# Tuning a minibinder against a bacterial PNPLA domain protein

The target is a bacterial protein containing a PNPLA (patatin-like phospholipase) domain, and the binder is a helical miniprotein of 66 residues. All structures and binding outcomes here come from computer prediction, not measurement.

Target sequence: MSRAKSPTPARSPRKTAAASSEAAAKPEAGVSRAPVLVDLALQGGGAHGAFTWGVIDRLLEEEWLRIDGVSGTSAGAMNAAVMADGYAAGGAAGARAALDAYWRHVADAARFSPFQRGPLDVLLGRWTLDNSPLFIAMDLMSRLYSPYDLNPAGTNPLRSVLEKAIDFDRLKTSPVKVFITATNVRTGRGRVFRNAEITPEVLLASACLPTLFQAVEIDGESYWDGGYAGNPTMTPLVRELDSDDTILVPINPIERPGTPRTAAEILNRLNEVSFNSALLKELRMIALLRQVADPGHSEGAQWAKMRIHLVRNSIMSTLGYSSKLNAEWTFLSMLRDEGRRAAEAFLEADADNIGKRSSVDLDLLLEGV

Starting binder: SIDKDEIVREFLKLIFGPLLKMKENGLLSKEEASEYKEEVKKFFEKNDLSEDIVDEMKEFLKELME

Here is the predicted structure of the unmutated complex.
């Protein structure tokens, strides 16, 4: 039956009175605290990654939150790499500036995109590209023909943005550890690329949707989007970092109401479901290992003590698939603002949990997993 | 900074392939091809394009309309 827990009222009269007196003022962000190491786990989602930018931007205002490392896939990989490079250049302020510059470059490039919203969608405040004639043509043909037929040059407009936004040599020495997932086409396994390995090709591979782009060649192997293997991959955060707290920013909806009925809706939902499967299983591994009375002193113990936090809001489930390709500045700005609001709400509700306990009930989140 | 001509050229390549493939497979009426021609022209009218890109666009539109 339902395990949803109601808030337990404070029981001590003195503590309740003191808490009520202090609770009359909202919790203040920026209150001095002992530093806490955290990791970030960042999902892909194209332009929806601007929400994650807003989350990171707000979290970096908290001096007590120290980012040990970041795992990212696709748009999450871009946010991770840009943040880590900016942090190497100028700490938290450098990271915030780099993320702002990156998303502005994305928006500047998108001004020259042939995939523009229809006039009615603009008038009605819809972010969908479903009514863009050139998008419809591209989307239809990408379902029937391979990117080797439709994009024989292997072009990706994002390459030049990445090359200008990120100093890849500086990224190698960033104090923020970065883990980027891409899928090896031949082996069917995820590969995790670390700071010293990260190049424009690695980032493009992590975001390479195989219906739209040719596989990216790295060291004689072909790669597709990492979401098939991890979106993002939790394992390196557990195995290779000192932090036991992971803040997950889930921008790929787990749940959607209803059953898709059109071909486009079915394929879009298939991608969403596929791109959460590995992550849900990794979270299930944490939940399972917590139930073991003595998980030993090996990797099992490292998994069992991970504390999970989510920064999200409902806007992601209101956005359709084609809006992932909409990088208009007004859209990115709105998503950044929503991401900042979500992070603010998270800090107000859950800052005291960081370093101590998970902010989510994993058994409830993973029901049926 | 981002080179406008280079970005525009990359986006055009993403459109040319799908549209020409539709043409090759008989998936475009003359009316539909004309509509896509107008969408491509709107894209060019929006931008201040170099002569090389305009020439590439002209070759594409010629092939699309046969």
């Amino acid at each position: 039956m339902s395990r949803a827990k109601s808030p337990t009222p404070a029981r001590s009269p003195r503590k309740t009175a003191a808490a009520s007196s202090e609770a009359a003022a909202k919790p203040e962000a920026g209150v001095s605290r002992a530093p806490v190491l955290v990791d970030l786990a960042l999902q892909g989602g194209g332009a929806h990654g601007a929400f994650t930018w807003g989350v990171i931007d707000r979290l970096l205002e908290e001096e007590w939150l120290r980012i040990d490392g970041v795992s990212g896939t696709s748009a999450g990989a871009m946010n991770a790499a840009v943040m880590a490079d900016g942090y190497a250049a100028g700490g938290a302020a450098g990271a915030r500036a780099a993320l702002d510059a990156y998303w502005r470059h994305v928006a500047d490039a998108a001004r020259f995109s042939p995939f523009q919203r229809g006039p009615l969608d603009v008038l009605l405040g819809r972010w969908t590209l479903d009514n863009s004639p050139l998008f419809i043509a591209m989307d239809l043909m990408s379902r029937l023909y391979s990117p080797y037929d439709l994009n024989p040059a292997g072009t990706n407009p994002l390459r030049s943005v990445l090359e200008k936004a990120i100093d890849f040599d500086r990224l190698k020495t960033s104090p923020v550890k970065v883990f980027i997932t891409a899928t090896n086409v031949r082996t069917g396994r995820g590969r995790v690329f670390r700071n010293a390995e990260i190049t424009p090709e690695v980032l493009l591979a992590s975001a390479c949707l195989p219906t739209l782009f040719q596989a990216v060649e790295i060291d004689g192997e072909s790669y597709w989007d990492g979401g098939y293997a991890g979106n993002p991959t939790m394992t390196p955060l557990v195995r290779e970092l000192d932090s036991d707290d992971t803040i997950l920013v889930p921008i790929n909806p787990i749940e959607r109401p209803g059953t898709p009925r059109t071909a486009a809706e079915i394929l879009n939902r298939l991608n969403e479901v596929s791109f959460n499967s590995a992550l849900l299983k990794e979270l299930r591994m944490i939940a399972l290992l917590r139930q073991v009375a003595d998980p030993g002193h090996s990797e099992g113990a490292q998994w069992a003590k991970m504390r999970i936090h989510l920064v999200r809001n409902s806007i992601m489930s209101t956005l359709g698939y084609s809006s992932k390709l909409n990088a208009e500045w007004t859209f990115l700005s709105m998503l950044r603002d929503e991401g900042r609001r979500a992070a603010e709400a998270f800090l107000e509700a859950d800052a005291d949990n960081i370093g101590k306990r998970s902010s989510v009930d994993l058994d409830l989140l993973l029901e049926g997993v | 900074s981002i080179d406008k001509d280079e970005i525009v050229r990359e986006f055009l390549k993403l459109i040319f392939g799908p549209l020409l493939k539709m043409k090759e497979n008989g998936l475009l009426s003359k009316e539909e091809a004309s509509e896509y021609k107008e969408e491509v022209k709107k894209f060019f009218e929006k931008n201040d394009l170099s002569e090389d890109i305009v020439d590439e666009m002209k070759e594409f539109l010629k092939e699309l309309m046969e």

The site is a largely hydrophobic surface of helices and loops. The target's Phe112, Pro114 and Pro157 surround the binder's Phe11, while its Leu134, Met141 and Tyr145 lie farther along the binder's first helix. The second helix rests on Pro133, Leu134 and the stretch from Phe112 to Pro114.

Below, residues numbered above 100 belong to the target and the rest to the binder. Each step makes one or more swaps in the parent, the best design so far, and is compared with it.

## Step 1. Positions 4, 21 and 39

Arginine goes in place of Lys4, tyrosine in place of Lys21 and threonine in place of Glu39. Lys4 lies against the target's Phe112, Lys21 against Met141, Tyr145 and Leu150, and Glu39 against Pro133 and Leu134.

The combination is predicted to be deleterious and is dropped. The variant has no reliable placement on the target, so contacts cannot explain the loss.

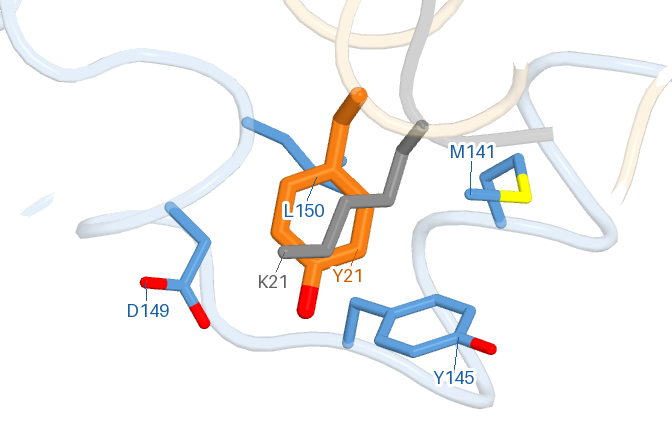
Tyrosine in place of Lys21 near Met141, Tyr145 and Leu150, with the old side chain gray, the new one orange and target residues blue. In every panel, a dashed line is a polar contact in that particular model; the discussion ignores those that don't recur across predictions.

## Step 2. Positions 11, 15 and 46

This step puts tryptophan in place of Phe11, methionine in place of Ile15 and asparagine in place of Lys46. Phe11 contacts Phe112, Ser113, Pro114 and Pro157; Ile15 meets Pro114, Phe115 and Leu134; Lys46 only grazes Gln116.

The predicted effect is neutral, and the parent stays. Both central positions remain hydrophobic, but the variant's pose is too uncertain to interpret.

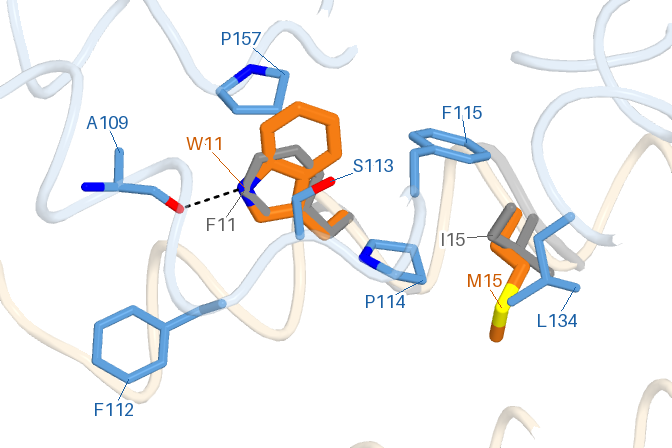
Tryptophan in place of Phe11 and methionine in place of Ile15, near Phe112, Pro114 and Leu134.

## Step 3. Positions 2, 11, 15 and 47

Methionine goes in place of both Ile2 and Ile15, leucine in place of Phe11 and valine in place of Asn47. Ile2 touches His105, Val161 and Lys164, Asn47 touches Phe112, and Phe11 and Ile15 flank Pro114.

These swaps are expected to hurt and are discarded. No dependable pose emerges; losing the ring at position 11 is one possible cause.

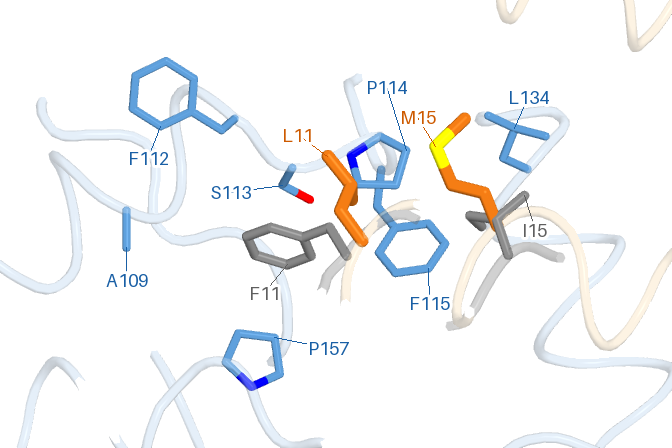
Leucine in place of Phe11 and methionine in place of Ile15, overlaid on the parent's pose near Phe112 and Pro114.

## Step 4. Positions 7, 21 and 39

Here lysine goes in place of Ile7, which sits on Ala109 and Phe112. Leucine goes in place of both Lys21, beside Met141 and Tyr145, and Glu39, beside Pro133 and Leu134.

The set is predicted to be deleterious, leaving the parent unchanged. The modelled pose is unreliable, though a charge at position 7 plausibly suits its nonpolar neighbours poorly.

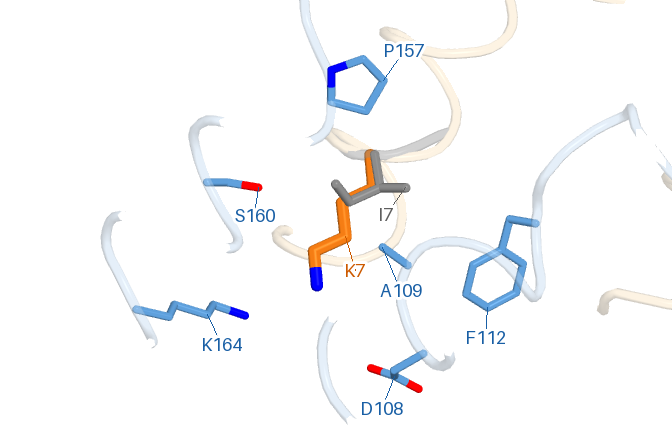
Lysine in place of Ile7, near Ala109, Phe112 and Pro157.

## Step 5. Positions 39 and 47

The swaps are tyrosine in place of Glu39, which rests on Pro133 and Leu134, and phenylalanine in place of Asn47, a loop residue against Phe112.

The pair is predicted to be beneficial and is carried forward. Tyr39 hydrogen-bonds to the backbone of Pro114 while covering Leu134, and Phe47 lies against Phe112. The binder's Leu19 now reaches Leu134, and its Phe44 reaches Pro114. Rings probably bury this oily surface better than the polar originals, though the credit cannot be divided.

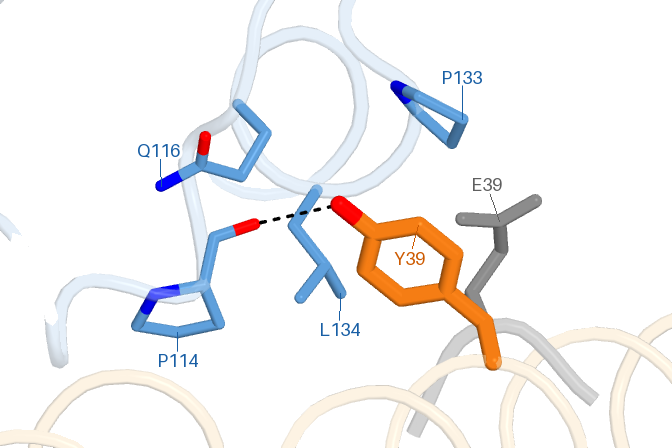
Tyrosine in place of Glu39, near Pro114, Pro133 and Leu134.

## Step 6. Position 11

The only swap is tyrosine in place of Phe11, the ring among Phe112, Ser113, Pro114 and Pro157.

It is predicted to be neutral and is not kept. Tyr11 retains those neighbours and adds Phe115. The hydroxyl seems to fit, but makes no hydrogen bond to the target.

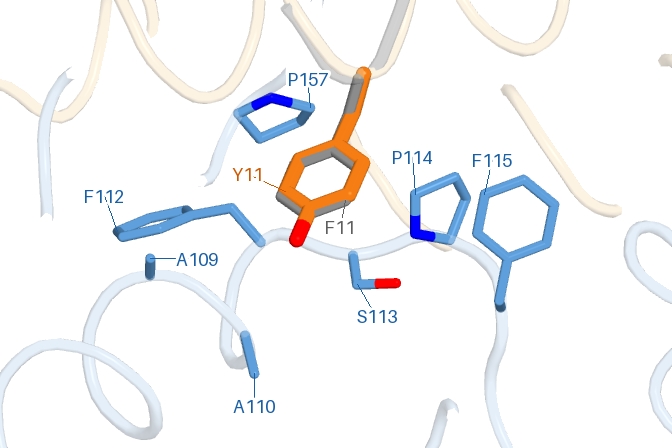
Tyrosine in place of Phe11, among Phe112, Pro114, Phe115 and Pro157.

## Step 7. Positions 7 and 8

Threonine goes in place of Ile7 and tyrosine in place of Val8. Both old residues touch Phe112, and Ile7 also meets Ala109.

The changes are expected to hurt, so the parent stands. Both new residues touch Phe112, but Thr7 misses Ala109, Ile2 leaves His105 and Leu14 leaves Thr155. A smaller, more polar position 7, a bulkier position 8, or both may unsettle the helix.

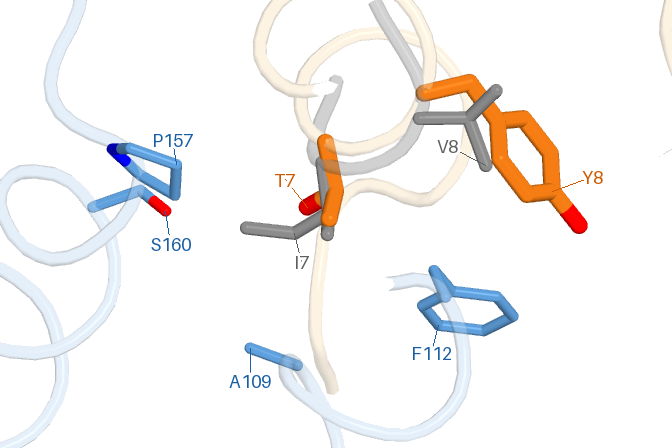
Threonine in place of Ile7 and tyrosine in place of Val8, near Ala109 and Phe112.

## Step 8. Positions 7, 13, 22 and 39

This step puts valine in place of Ile7, glutamine in place of Lys13, glutamate in place of Met22 and leucine in place of Tyr39. Ile7 touches Ala109 and Phe112, Lys13 touches Thr155, and Met22 covers Ala137 and Met141. Tyr39 meets Leu134 and bonds to the Pro114 backbone.

The variant is predicted to be strongly deleterious and is rejected. Without a trustworthy pose, only chemistry offers clues: leucine cannot make tyrosine's hydrogen bond, and glutamate brings charge to a hydrophobic patch.

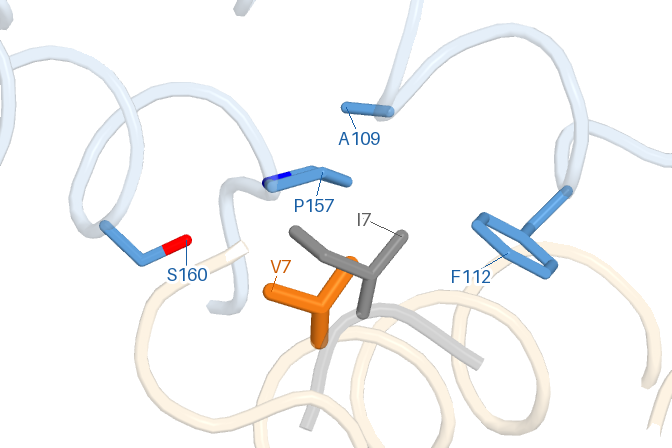
Valine in place of Ile7, overlaid on the parent's pose near Ala109 and Phe112.

## Step 9. Positions 1, 10, 22 and 43

Lysine goes in place of Ser1, proline in place of Glu10, glutamate in place of Met22 and leucine in place of Phe43. Ser1 makes a backbone hydrogen bond with Lys164, Glu10 touches Thr155 and Pro157, Met22 covers Ala137 and Met141, and Phe43 spans Phe112, Ser113, Pro114 and Gln116.

Together they are expected to hurt badly, and none is retained. The placement is again uncertain. Proline may disrupt the first helix, and Glu22, shared with step 8, is another suspect.

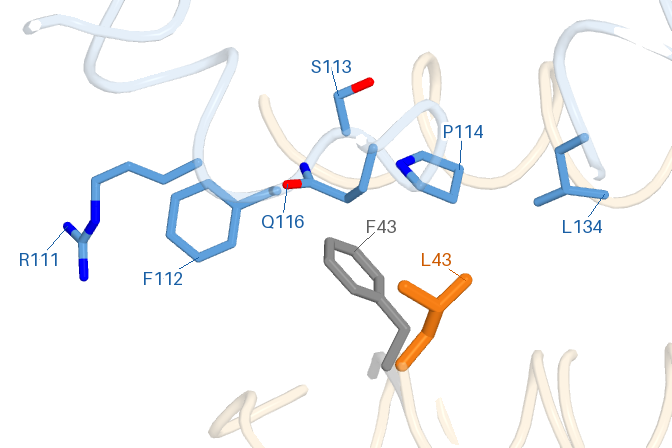
Leucine in place of Phe43, overlaid on the parent's pose near Phe112, Pro114 and Gln116.

## Step 10. Positions 13, 21 and 43

The swaps are alanine in place of Lys13, methionine in place of Lys21 and histidine in place of Phe43. Lys13 touches Thr155, Lys21 meets Met141, Tyr145 and Leu150, and Phe43 lies along Phe112, Ser113, Pro114 and Gln116.

This trio is predicted to be beneficial, giving a new parent. His43 hydrogen-bonds to the backbone of Phe112 and Ser113, and Met21 adds Asp149 to lysine's contacts. Ala13 only skims the target, and Leu14 loses Thr155. A polar ring against exposed backbone and an uncharged chain beside Met141 could each contribute.

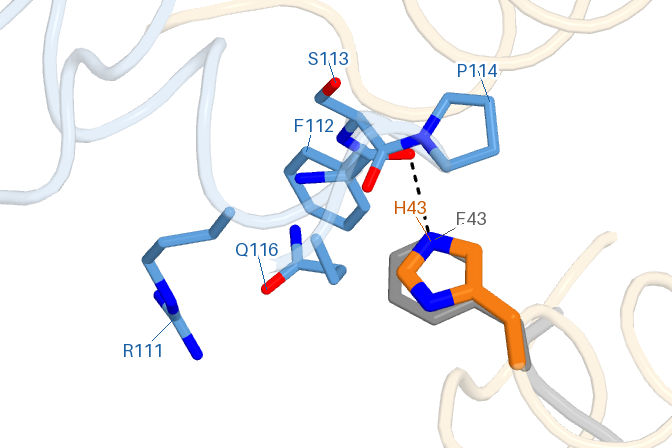
Histidine in place of Phe43, beside Phe112, Ser113, Pro114 and Gln116.

## Step 11. Positions 21 and 47

Lysine returns in place of Met21, which touches Met141, Tyr145, Asp149 and Leu150. Isoleucine goes in place of Phe47, now lying against Arg111 and Phe112.

The predicted effect is deleterious, so Met21 and Phe47 remain. Lys21 misses Met141 and Asp149, and Ile47 misses Arg111. These losses seem to outweigh contacts gained by Ile2 with Lys164 and Phe11 with Phe115.

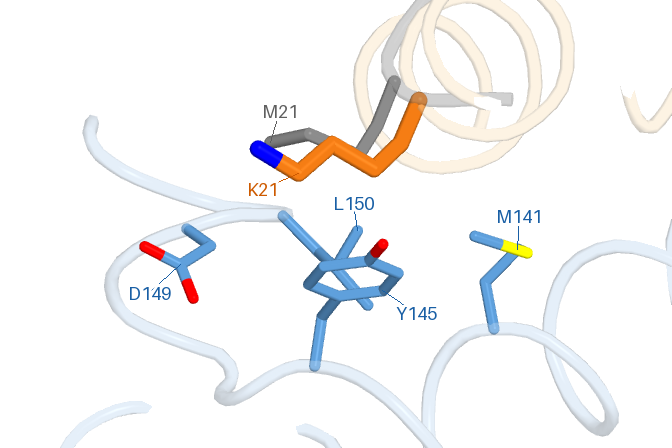
Lysine in place of Met21, near Met141, Tyr145, Asp149 and Leu150.

## Step 12. Positions 6 and 11

Lysine goes in place of Glu6, which has no lasting contact with the target, and tyrosine in place of Phe11, between Phe112, Pro114 and Pro157.

The pair is predicted to be neutral and is set aside. Tyr11 reproduces phenylalanine's contacts, and Lys6 merely brushes Ser160 and Glu163, probably too lightly for its charge to matter.

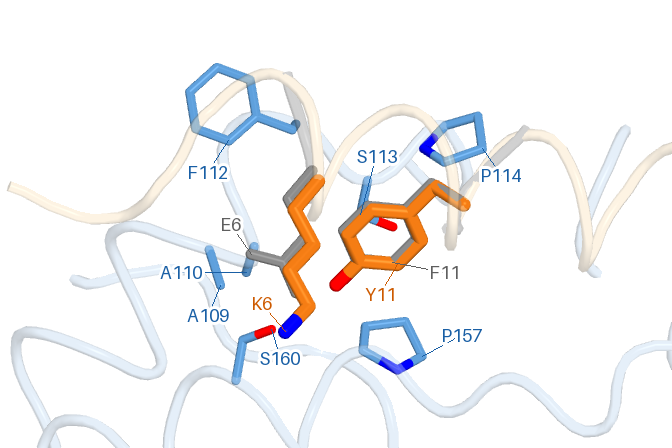
Tyrosine in place of Phe11 and lysine in place of Glu6, with Phe112, Pro114, Pro157 and Ser160.

## Step 13. Position 15

This step puts alanine in place of Ile15, which contacts Pro114, Phe115 and Leu134.

The swap is expected to help and joins the parent. Ala15 touches only Leu134, but Ile7 gains Pro157, Leu14 gains Phe115, and Glu10 hydrogen-bonds to Thr155. Ser1 loses its bond with Lys164, and Pro18 leaves Leu150. Removing bulk may let the helix settle differently, and alanine also favors helical structure.

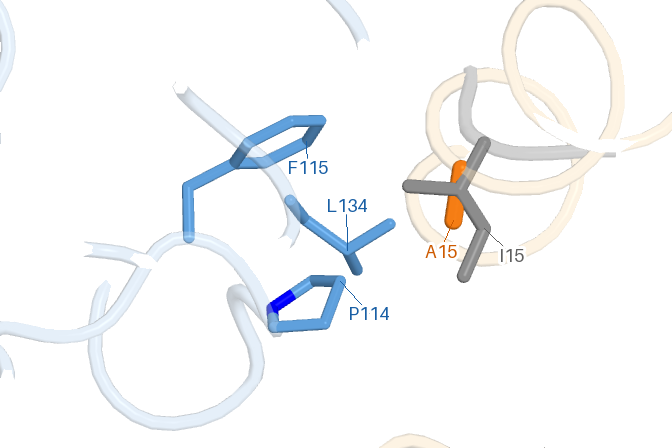
Alanine in place of Ile15, near Pro114, Phe115 and Leu134.

## Step 14. Positions 1, 2, 6 and 11

Histidine goes in place of Ser1, leucine in place of Ile2, lysine in place of Glu6 and tyrosine in place of Phe11. Ser1 grazes Lys164, Ile2 meets His105, Val161 and Lys164, Glu6 has no steady partner, and Phe11 sits among Phe112, Ser113, Pro114 and Pro157.

The group is predicted to be beneficial and is adopted. Leu2 adds Asp108 and Ala109, though Ile7 loses Pro157. His1 and Lys6 make only glancing contact, and Tyr11 matches phenylalanine. Since Lys6 with Tyr11 was predicted neutral on an earlier parent, leucine's wider reach is the likeliest explanation, although it is never tested alone.

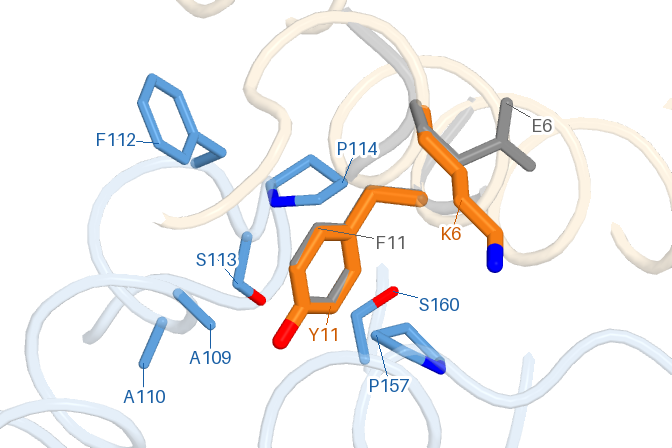
Tyrosine in place of Phe11 and lysine in place of Glu6, with Phe112, Pro114, Pro157 and Ser160.

## Step 15. Position 44

Here tyrosine goes in place of Phe44, which rests on Pro114.

The prediction is neutral, and Phe44 stays. Tyr44 keeps Pro114, reaches Phe112 and hydrogen-bonds to its backbone, but His43 loses its own bond there. One bond apparently just replaces another.

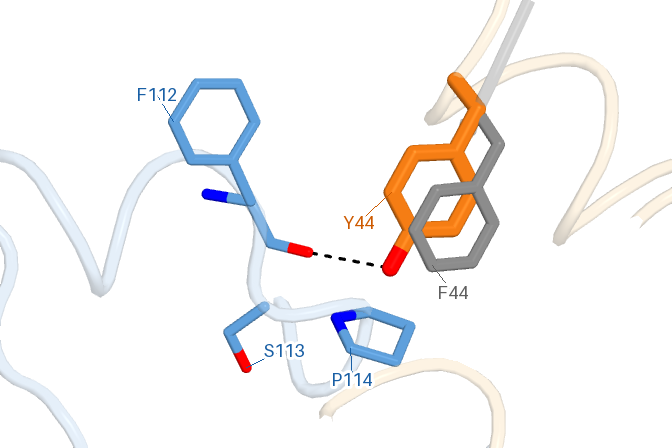
Tyrosine in place of Phe44, beside Phe112, Ser113 and Pro114.

## Step 16. Positions 8, 25, 27 and 60

Alanine goes in place of Val8, lysine in place of Asn25, methionine in place of Leu27 and tyrosine in place of Phe60. Val8 touches Phe112, Asn25 rests on and hydrogen-bonds to Tyr145, and Leu27 meets Met141. Phe60, in the third helix, has no regular target contact.

These swaps are expected to help and are kept. Ala8 nearly lets go of Phe112, Lys25 lies on Tyr145 without the bond, Met27 stays on Met141, and Tyr60 remains off the interface. Phe47 picks up Arg111, but the contacts do not clearly explain the gain.

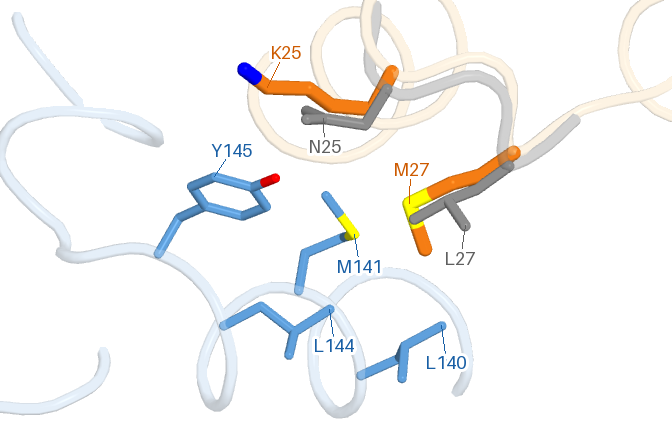
Methionine in place of Leu27 and lysine in place of Asn25, near Met141 and Tyr145.

## The resulting design

The design from step 16 is the best overall. It is predicted to be far better than the start, with a confidently modelled interface.

Final binder: HLDKDKIAREYLALAFGPLLMMKEKGMLSKEEASEYKEYVKKHFEKFDLSEDIVDEMKEYLKELME

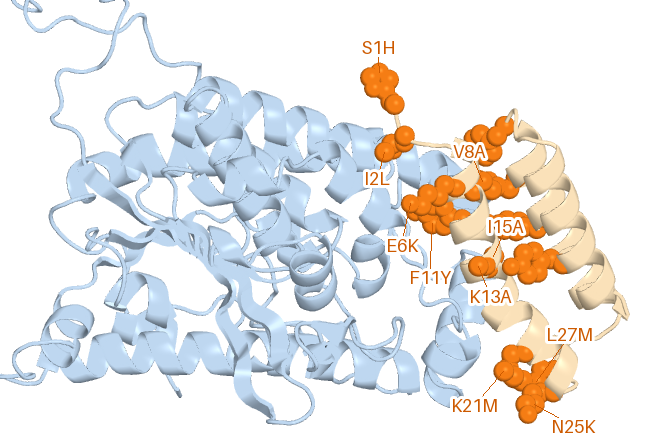
The whole final complex, with the target pale blue, the binder pale orange and side chains that differ from the start as orange spheres.

## What this target wants

The predictions favor rings around the target's Phe112 and Pro114: phenylalanine or tyrosine at binder positions 11 and 44, and phenylalanine at 47. They also favor rings that can hydrogen-bond to the target's backbone there, with tyrosine at 39 and histidine at 43. Tyr36 similarly bonds to the backbone of Pro133.

Elsewhere, the favored design uses hydrophobic chains: leucine at 2 against His105 and Val161, isoleucine at 7 against Ala109 and Phe112, and methionines at 21, 22 and 27 around Met141. Position 15 does better as a small alanine than as isoleucine, the only predicted gain traced to a single swap.

The predictions argue against charge at 7 or 22, shrinking Ile7, proline at 10, and aliphatic side chains at 39 or 47. Because these arrived alongside other swaps, each is a caution and none an established cause.